The target was 7,8-dihydroneopterin aldolase from Nocardioides zeae, an enzyme of folate biosynthesis. The site combined a helical surface, where small and aliphatic side chains lay among charged ones, with a neighbouring strand and loops rich in basic residues.

Target sequence: MTDELAVRGIECWAHHGVFPDERREGQRFVVDLVLGLDTAPAAASDDLHDTVDYGSLTMAVKAAVESDPVDLVETVVQRIADVVLLERRVEWVRVTLHKPDAPIPTTFTDVALTIERKRGPR

The starting binder was a nanobody: QVQLVETGGGLVQPGGSLKLSCAASGSGSSIRAMGWYRQAPGKQRELVATMYGNIPFFSEDSVKGRFTISRDNAKNTVYLQMNSLKPEDTAVYYCNARSSGPEIEEYWGQGTQVTVSS

In silico complex, binder last:
Amino acid sequence: MTDELAVRGIECWAHHGVFPDERREGQRFVVDLVLGLDTAPAAASDDLHDTVDYGSLTMAVKAAVESDPVDLVETVVQRIADVVLLERRVEWVRVTLHKPDAPIPTTFTDVALTIERKRGPR
Amino acid sequence: QVQLVETGGGLVQPGGSLKLSCAASGSGSSIRAMGWYRQAPGKQRELVATMYGNIPFFSEDSVKGRFTISRDNAKNTVYLQMNSLKPEDTAVYYCNARSSGPEIEEYWGQGTQVTVSS
């Protein structure tokens, strides 16, 4: 059983998409994260080095989303998971990437893709 | 199976420079990130810098200002240029490579010693 840390509503402006206007102008993307970790060591030591620095993690995710445009949301969301898992204390991550302003010619609220990723067995 | 070989460690005076190199070989065709961790005696292994594709990540701003990470994708090789070295940079530096996918596969080199001492 792992504890969960959530970081929600990470706002990014990025140029992902297949359409020229998406690449030229960009659009808003929003990221929600749920991290699986063990909080017991940090709770015992009260030492920042024993936990996940979610401030730095948030900024790393924002930088990853705002860099290197790609065509598919599937590629972006996998990149986010890969970046989060660079933090060794994170055992697994659930990532939701929102693309609320996707250029779809109809009224809608959101396009969102959720994945879960974890470290392989040791 | 991916194998990582580090080179470039050694003994250097404070203020000096070293360039670490790590080459990946084997059947790890899905390697997405390559980078460097370090471990000083009695300390936990910590991230120094890594390249995810062409995007660099550093552990903290002071490392970013002194160290540069680069990657030659054709050679499956990552480099760490370390400038303005300080005694607190003394550690074993480990190359790390990671796959992408539902379960992340992680590979480690055997490490190269960097010692900063007058």

All structures and binding effects described here were computed, and none was measured. Residues are numbered sequentially along each chain, without an antibody numbering scheme.

At the start, the binder's CDR2 lay against the helices, with Tyr52 on target Arg79 and Asp82, and Phe57 on target Ala60, Val83 and Leu86. CDR3 reached from there to the strand, where binder Ile104 made backbone hydrogen bonds with target Lys118 and Gly120. Binder Tyr37, Glu106 and Trp108 gathered around target Arg88.

The first step was R98Q in CDR3. Binder Arg98 had hydrogen-bonded to the backbone of target Leu85 and rested on Leu86, close to the target's Arg88 and Arg119. Predicted binding improved after the change, and this design became the baseline, the best so far and the parent of the next step. Gln98 hydrogen-bonded to the backbone of target Asp82 instead. A neutral amide probably relieved the repulsion between arginines while still reaching the helix.

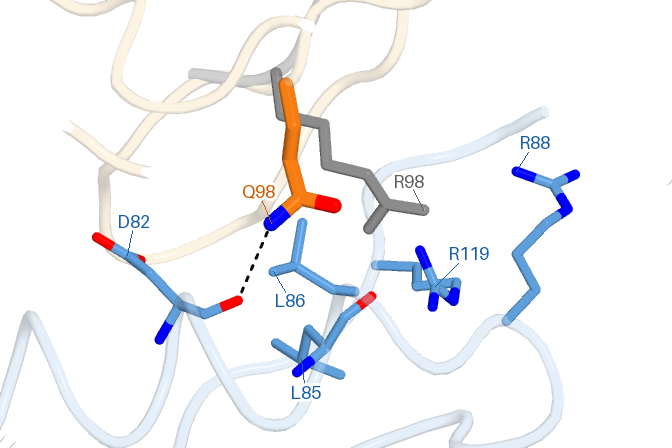
R98Q beside target Asp82, Leu85, Leu86, Arg88 and Arg119, with the old side chain gray, the new one orange and target residues blue. Dashes in these pictures mark polar contacts in a single prediction; the text goes by what most predictions agree on, which may be fewer bonds.

E103V replaced a CDR3 glutamate that lay against target Lys118 and Gly120 and formed a salt bridge with the lysine. With this change, the binder was expected to bind about equally well, and the baseline stood. Val103 only grazed target Lys118, Arg119 and Gly120, which suggested that the salt bridge had been worth little.

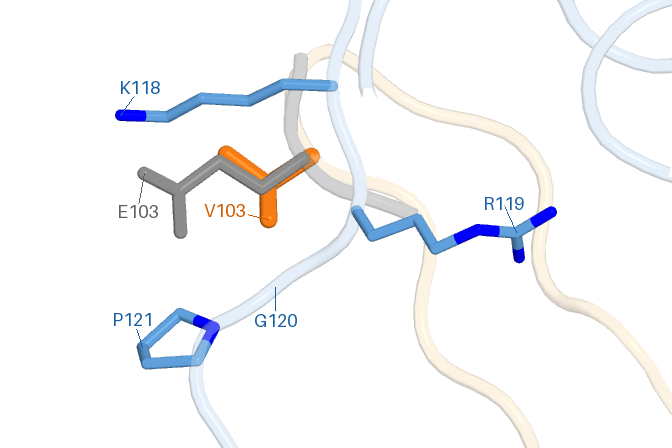
E103V with target Lys118, Arg119, Gly120 and Pro121.

In CDR2, I55L altered an isoleucine that rested on target Ser67. Modelled binding went up against the baseline, and the change was kept. Leu55 settled on target Ala64, while binder Phe57 lost its contact with target Val83. Leucine branches farther from the backbone than isoleucine, which may have suited the small nonpolar patch on this helix.

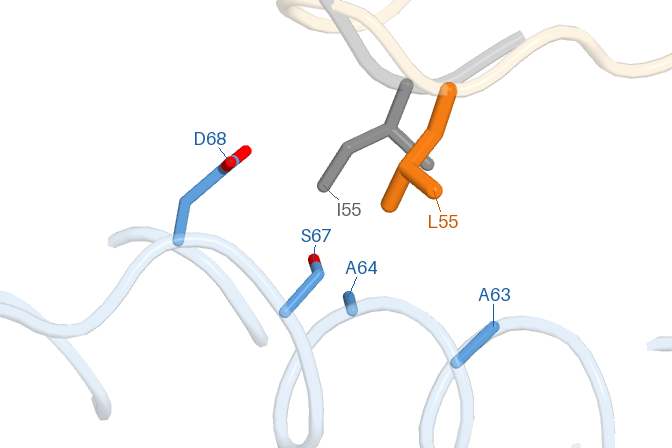
I55L with target Ala63, Ala64, Ser67 and Asp68.

Next door, N54S changed a binder asparagine that had no consistent contact with the target. Computed binding was essentially unchanged afterward, so Asn54 stayed. Ser54 formed a hydrogen bond to target Asp68, but such a bond at the rim probably offered little over bonding to water.

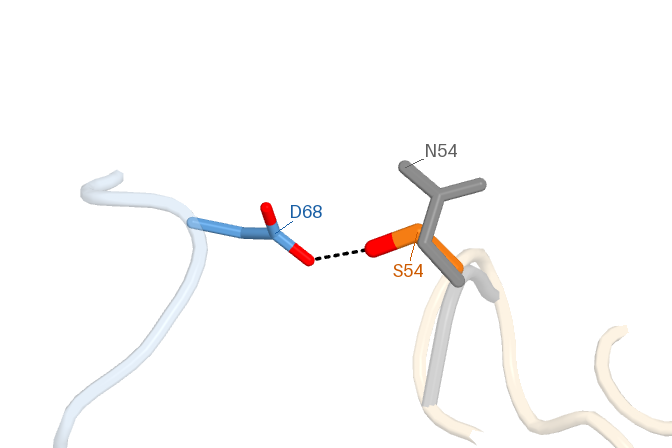
N54S with target Asp68.

E103D shortened the binder glutamate that touched target Gly120 and both packed and paired with Lys118. The resulting binder was predicted to bind worse and was set aside. Asp103 kept the salt bridge and the Gly120 contact but no longer packed against the lysine, while contacts appeared elsewhere, including binder Phe57 on target Val83. Since valine had given up more at no cost, the contacts did not explain this loss.

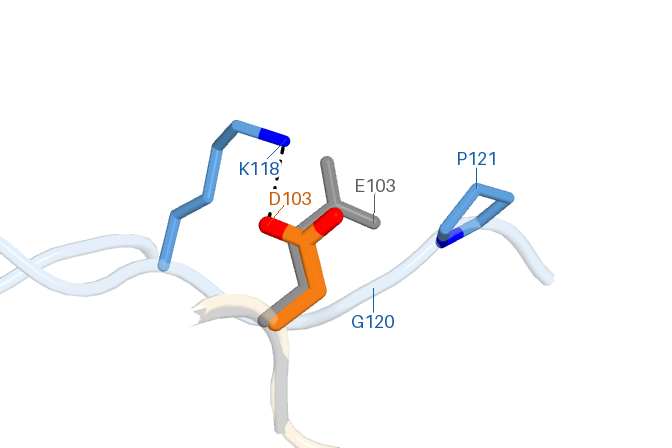
E103D with target Lys118, Gly120 and Pro121.

E105Y put an aromatic ring in place of a CDR3 glutamate with no regular partner on the target. Predicted binding rose relative to the baseline, and the tyrosine was carried forward. Tyr105 lay against target Gly120 and Pro121, and binder Glu106 gained packing against target Arg88. Glycine and proline offer a good resting surface for a flat ring, so the gain likely came from extending the interface onto this loop.

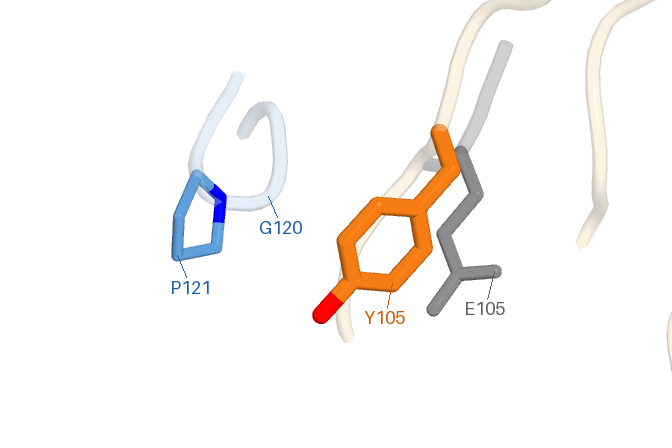
E105Y with target Gly120 and Pro121.

S100L exchanged the CDR3 serine that hydrogen-bonded to target Asp82. Binding after this change was predicted to be greatly reduced, and serine was retained. Leu100 pressed against Asp82 without bonding to it. Binder Gln98 lost its hold on target Asp82 and Leu86, although binder Arg32 gained a salt bridge to Asp82. A bulky nonpolar group against the carboxylate probably both removed a polar partner and disturbed the loop.

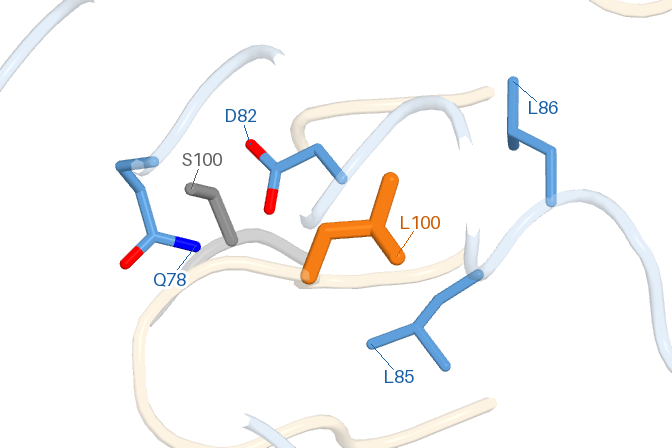
S100L with target Gln78, Asp82, Leu85 and Leu86.

P102D introduced a charge where a CDR3 proline had only brushed target Arg117 and Lys118. The binder was expected to bind about as well as before, and the baseline kept its proline. Asp102 formed a salt bridge with target Arg117, whose benefit may have been offset by the cost of shedding water or by a more flexible loop.

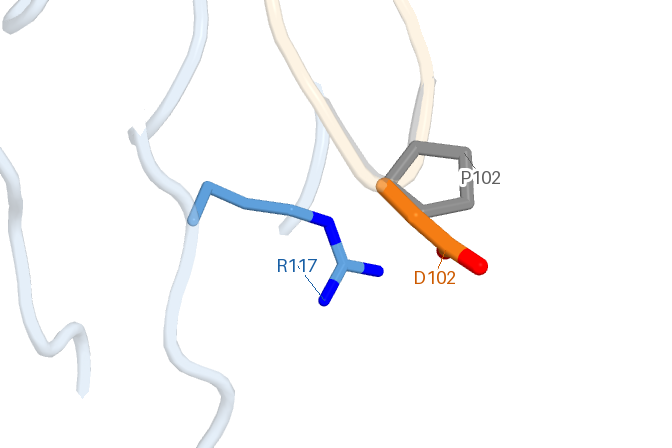
P102D with target Arg117.

The next step combined P56I+F58G+E103V. Binder Pro56 and Phe58, in CDR2, had no lasting target contacts, while Glu103 lay against target Lys118 and Gly120. Computed binding went up, and all three changes entered the baseline. Ile56 and Gly58 still made no stable contact, and Val103 only skimmed target Lys118 through Gly120, so the contacts left the gain unexplained. E103V had been neutral alone on an earlier baseline, hinting at an effect on CDR2 shape, but no single change could be credited.

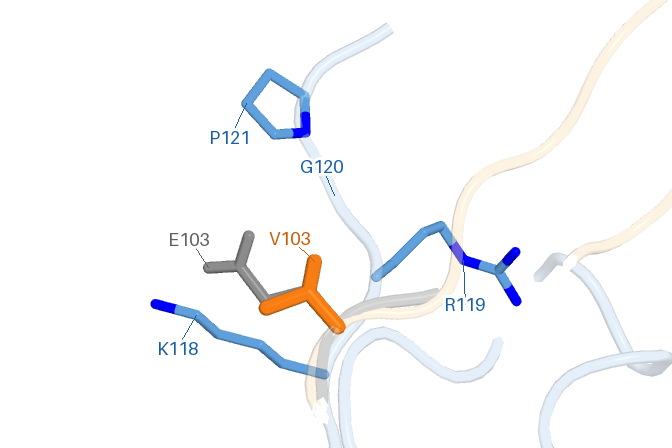
E103V, from the combined step, with target Lys118, Arg119, Gly120 and Pro121.

I104E changed the CDR3 residue whose side chain lay on target Asp82 and Leu85 and whose backbone paired with target Lys118 and Gly120. Predicted binding was about unchanged, and Ile104 remained. Glu104 preserved both the packing and the backbone pairing, and added a hydrogen bond to target Gln78, but brought its negative charge near Asp82. These effects may have cancelled, with the backbone holding the residue in place either way.

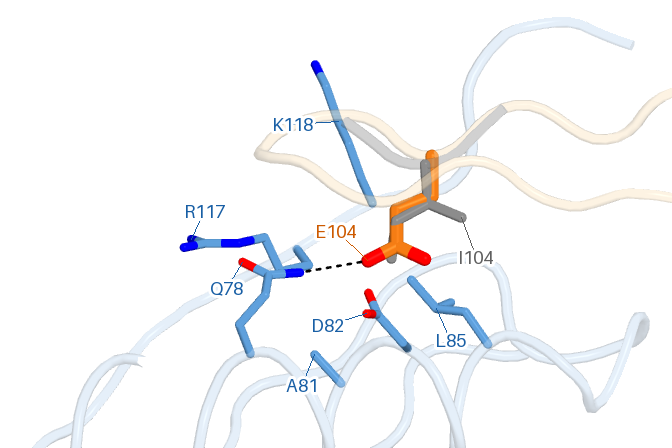
I104E with target Gln78, Ala81, Asp82, Leu85, Arg117 and Lys118.

Y52E replaced the CDR2 tyrosine that covered target Arg79, Asp82 and Val83 and hydrogen-bonded to Asp82. With glutamate there, the binder was predicted to bind far worse, and the change was dropped. The modelled arrangement was too uncertain to assign new contacts. Losing the ring and placing an acid near Asp82 was a plausible cause.

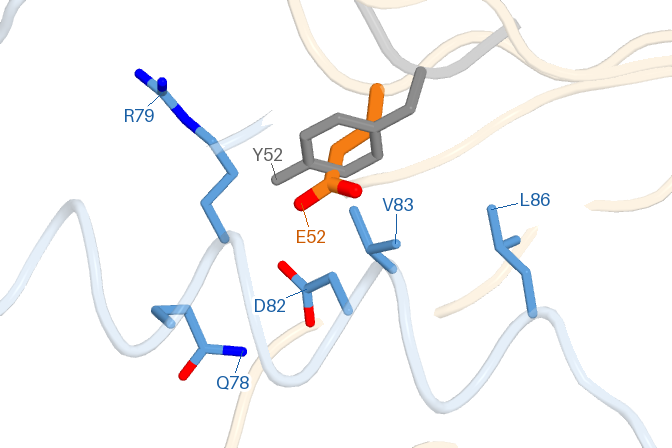
Y52E with target Gln78, Arg79, Asp82, Val83 and Leu86.

Q98E turned the binder amide that bonded to the backbone of target Asp82 and touched Leu86 into an acid. Modelled binding fell below the baseline, which kept Gln98. Glu98 still touched Leu86 and gained a salt bridge with target Arg119, but the backbone bond disappeared, as did packing by binder Ile104 on target Asp82 and binder Glu106 on target Arg88. A carboxylate cannot donate a hydrogen bond, and a neutral donor seemed to suit this position better than either charge.

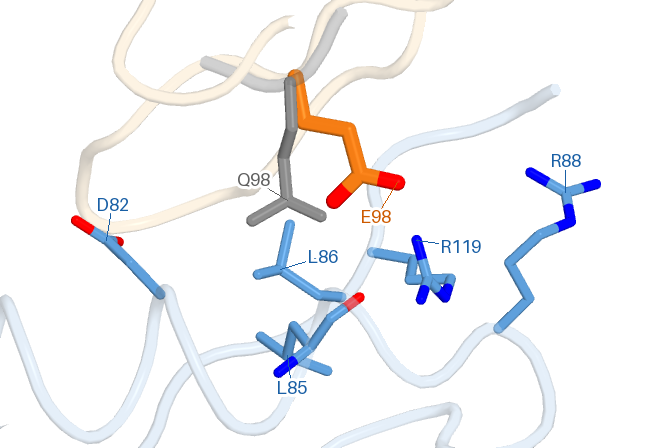
Q98E with target Asp82, Leu85, Leu86, Arg88 and Arg119.

L55V trimmed the CDR2 leucine, which by then lay on target Ala63 and Ala64. Predicted binding was reduced, and leucine stayed. Val55 made only glancing contact with target Ala63, Ser67 and Asp68. Like the original isoleucine, valine branches next to the backbone, and it apparently lacked the reach to cover the alanines.

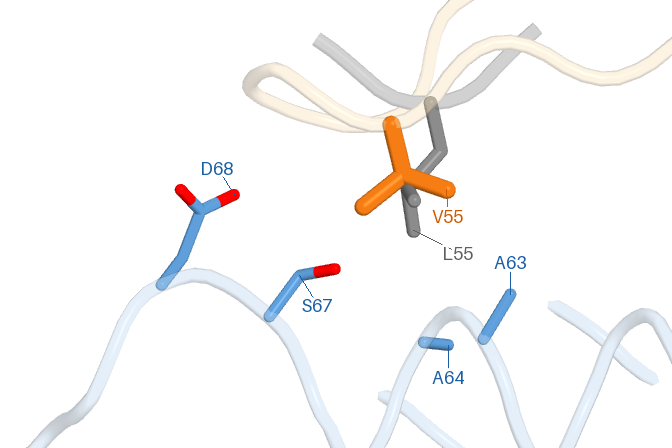
L55V with target Ala63, Ala64, Ser67 and Asp68.

S100D put an acid in place of the binder hydroxyl that bonded to target Asp82. This binder was expected to bind far worse and was discarded. Asp100 sat close to the like charge of Asp82, and binder Gln98 moved its backbone bond from target Asp82 to Leu85. Trading a hydrogen bond for repulsion was the likely reason.

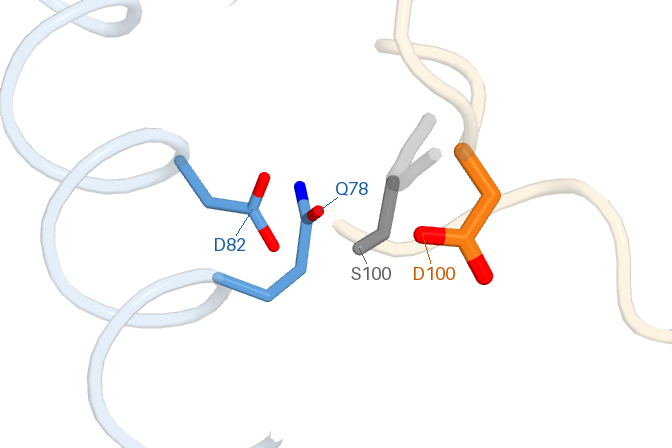
S100D with target Gln78 and Asp82.

Y52E+P102R+Y105L altered CDR2 and CDR3 together. Binder Tyr52 had engaged target Arg79, Asp82 and Val83; Pro102 had lightly touched target Gln78, Arg117 and Lys118; and Tyr105 had covered target Gly120 and Pro121. Computed binding dropped far below the baseline, and none of the changes was kept. Glu52 faced a like charge in target Asp82, as did Arg102 in target Arg117, while Leu105 scarcely reached target Gly120. Y52E had already been very costly alone, so the shares of the other two could not be judged.

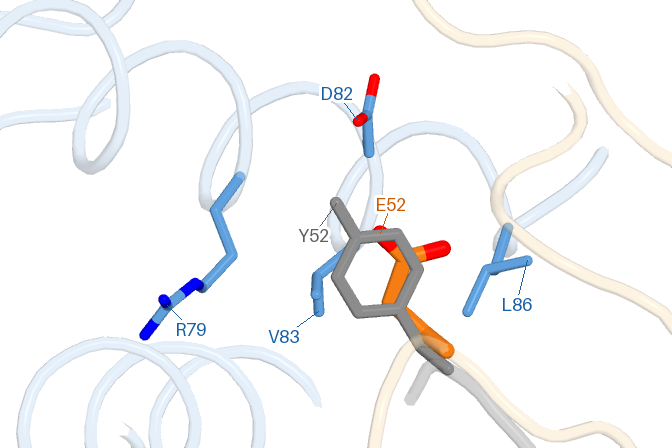
Y52E, from the combined step, with target Arg79, Asp82, Val83 and Leu86.

Y52R placed a positive charge where the binder's tyrosine had bonded to target Asp82 and lain across Arg79 and Val83. Binding was predicted to be reduced, and the tyrosine stayed. Arg52 formed a salt bridge with target Asp82, bonded to its backbone and touched Leu86. However, the binder shifted on the target, and its Leu55 left target Ala63 and Ala64. Complementary charge apparently could not replace the ring's role in seating CDR2.

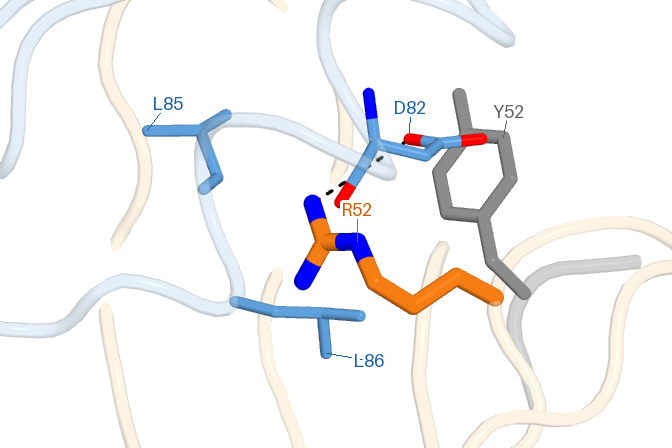
Y52R with target Asp82, Leu85 and Leu86, the old binder superimposed on the new pose.

S100W swapped the binder serine bonded to target Asp82 for a large aromatic residue. With it, the binder was predicted to bind far worse, and the baseline held. Trp100 leaned on target Gln78, but the bond to Asp82 was gone, along with the backbone bond from binder Gly101 to target Gln78 and the packing of binder Ile104 on Asp82. Taken with leucine and aspartate, this pointed to a need for a small hydrogen-bond donor.

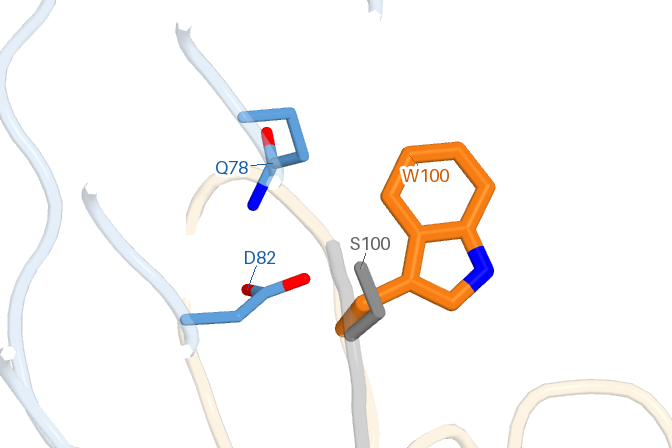
S100W with target Gln78 and Asp82.

N54R lengthened the CDR2 asparagine, which in this baseline just brushed target Asp68. Modelled binding was roughly flat, and the change was not adopted. Arg54 made a salt bridge with Asp68. As with serine here, a new polar contact at the edge of the site seemed to add little.

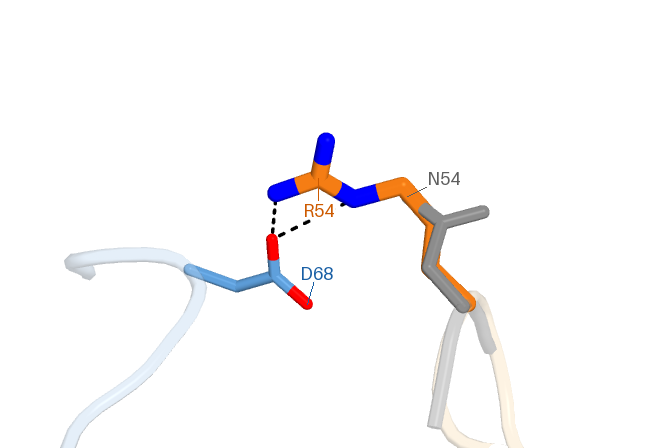
N54R with target Asp68.

In CDR1, A33Y enlarged an alanine that only just reached target Leu86. Predicted binding was sharply reduced, and alanine was retained. Tyr33 packed against target Asp82 and Leu86 and bonded to the Asp82 backbone, but binder Tyr52, Leu55 and Phe57 lost their respective contacts with target Val83, Ala63 and Ala60. The added ring probably wedged CDR2 away from the helices.

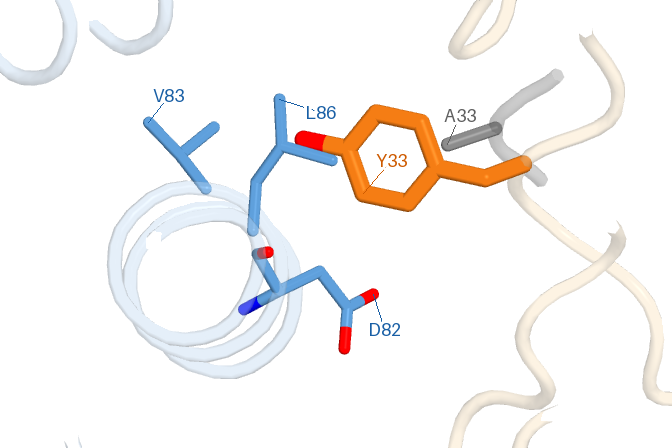
A33Y with target Asp82, Val83 and Leu86.

The best design overall carried I55L+P56I+F58G+R98Q+E103V+E105Y. It was predicted to bind far better than the starting nanobody, and its interface was modelled with confidence.

Final sequence: QVQLVETGGGLVQPGGSLKLSCAASGSGSSIRAMGWYRQAPGKQRELVATMYGNLIFGSEDSVKGRFTISRDNAKNTVYLQMNSLKPEDTAVYYCNAQSSGPVIYEYWGQGTQVTVSS

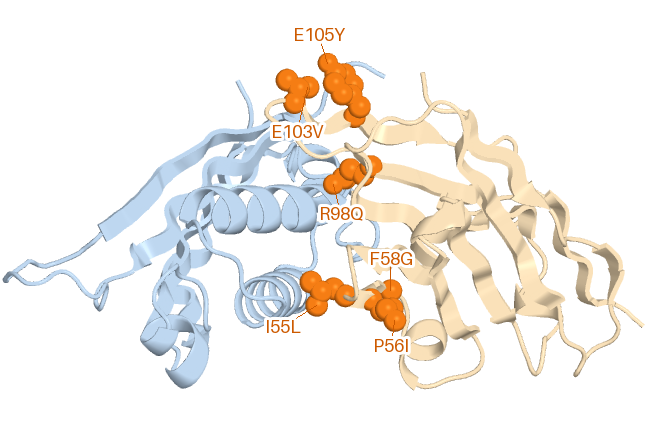
The whole final complex, with the target pale blue, the binder pale orange and side chains that differ from the start as orange spheres.

The predictions favored a binder that surrounded target Asp82 with neutral hydrogen-bond donors: an aromatic one at Tyr52, a small one at Ser100, and an amide at Gln98 reaching the backbone. Around this centre they favored binder Leu55 on target Ala63 and Ala64, and a ring at binder position 105 over target Gly120 and Pro121. The backbone at binder position 104 paired with target Lys118 and Gly120 whether the side chain was isoleucine or glutamate. Binder Phe57 on the nonpolar helical surface, and Tyr37, Glu106 and Trp108 around target Arg88, also carried the interface, though they were never varied.

The predictions disfavored acids at binder positions 52 and 100, arginine at 52, either charge at 98, bulk at 33 or 100, a shorter side chain at 55 and, for unclear reasons, aspartate at 103. New salt bridges from positions 54 and 102 brought no predicted gain, and added contacts generally failed to pay when they displaced those already holding the helices.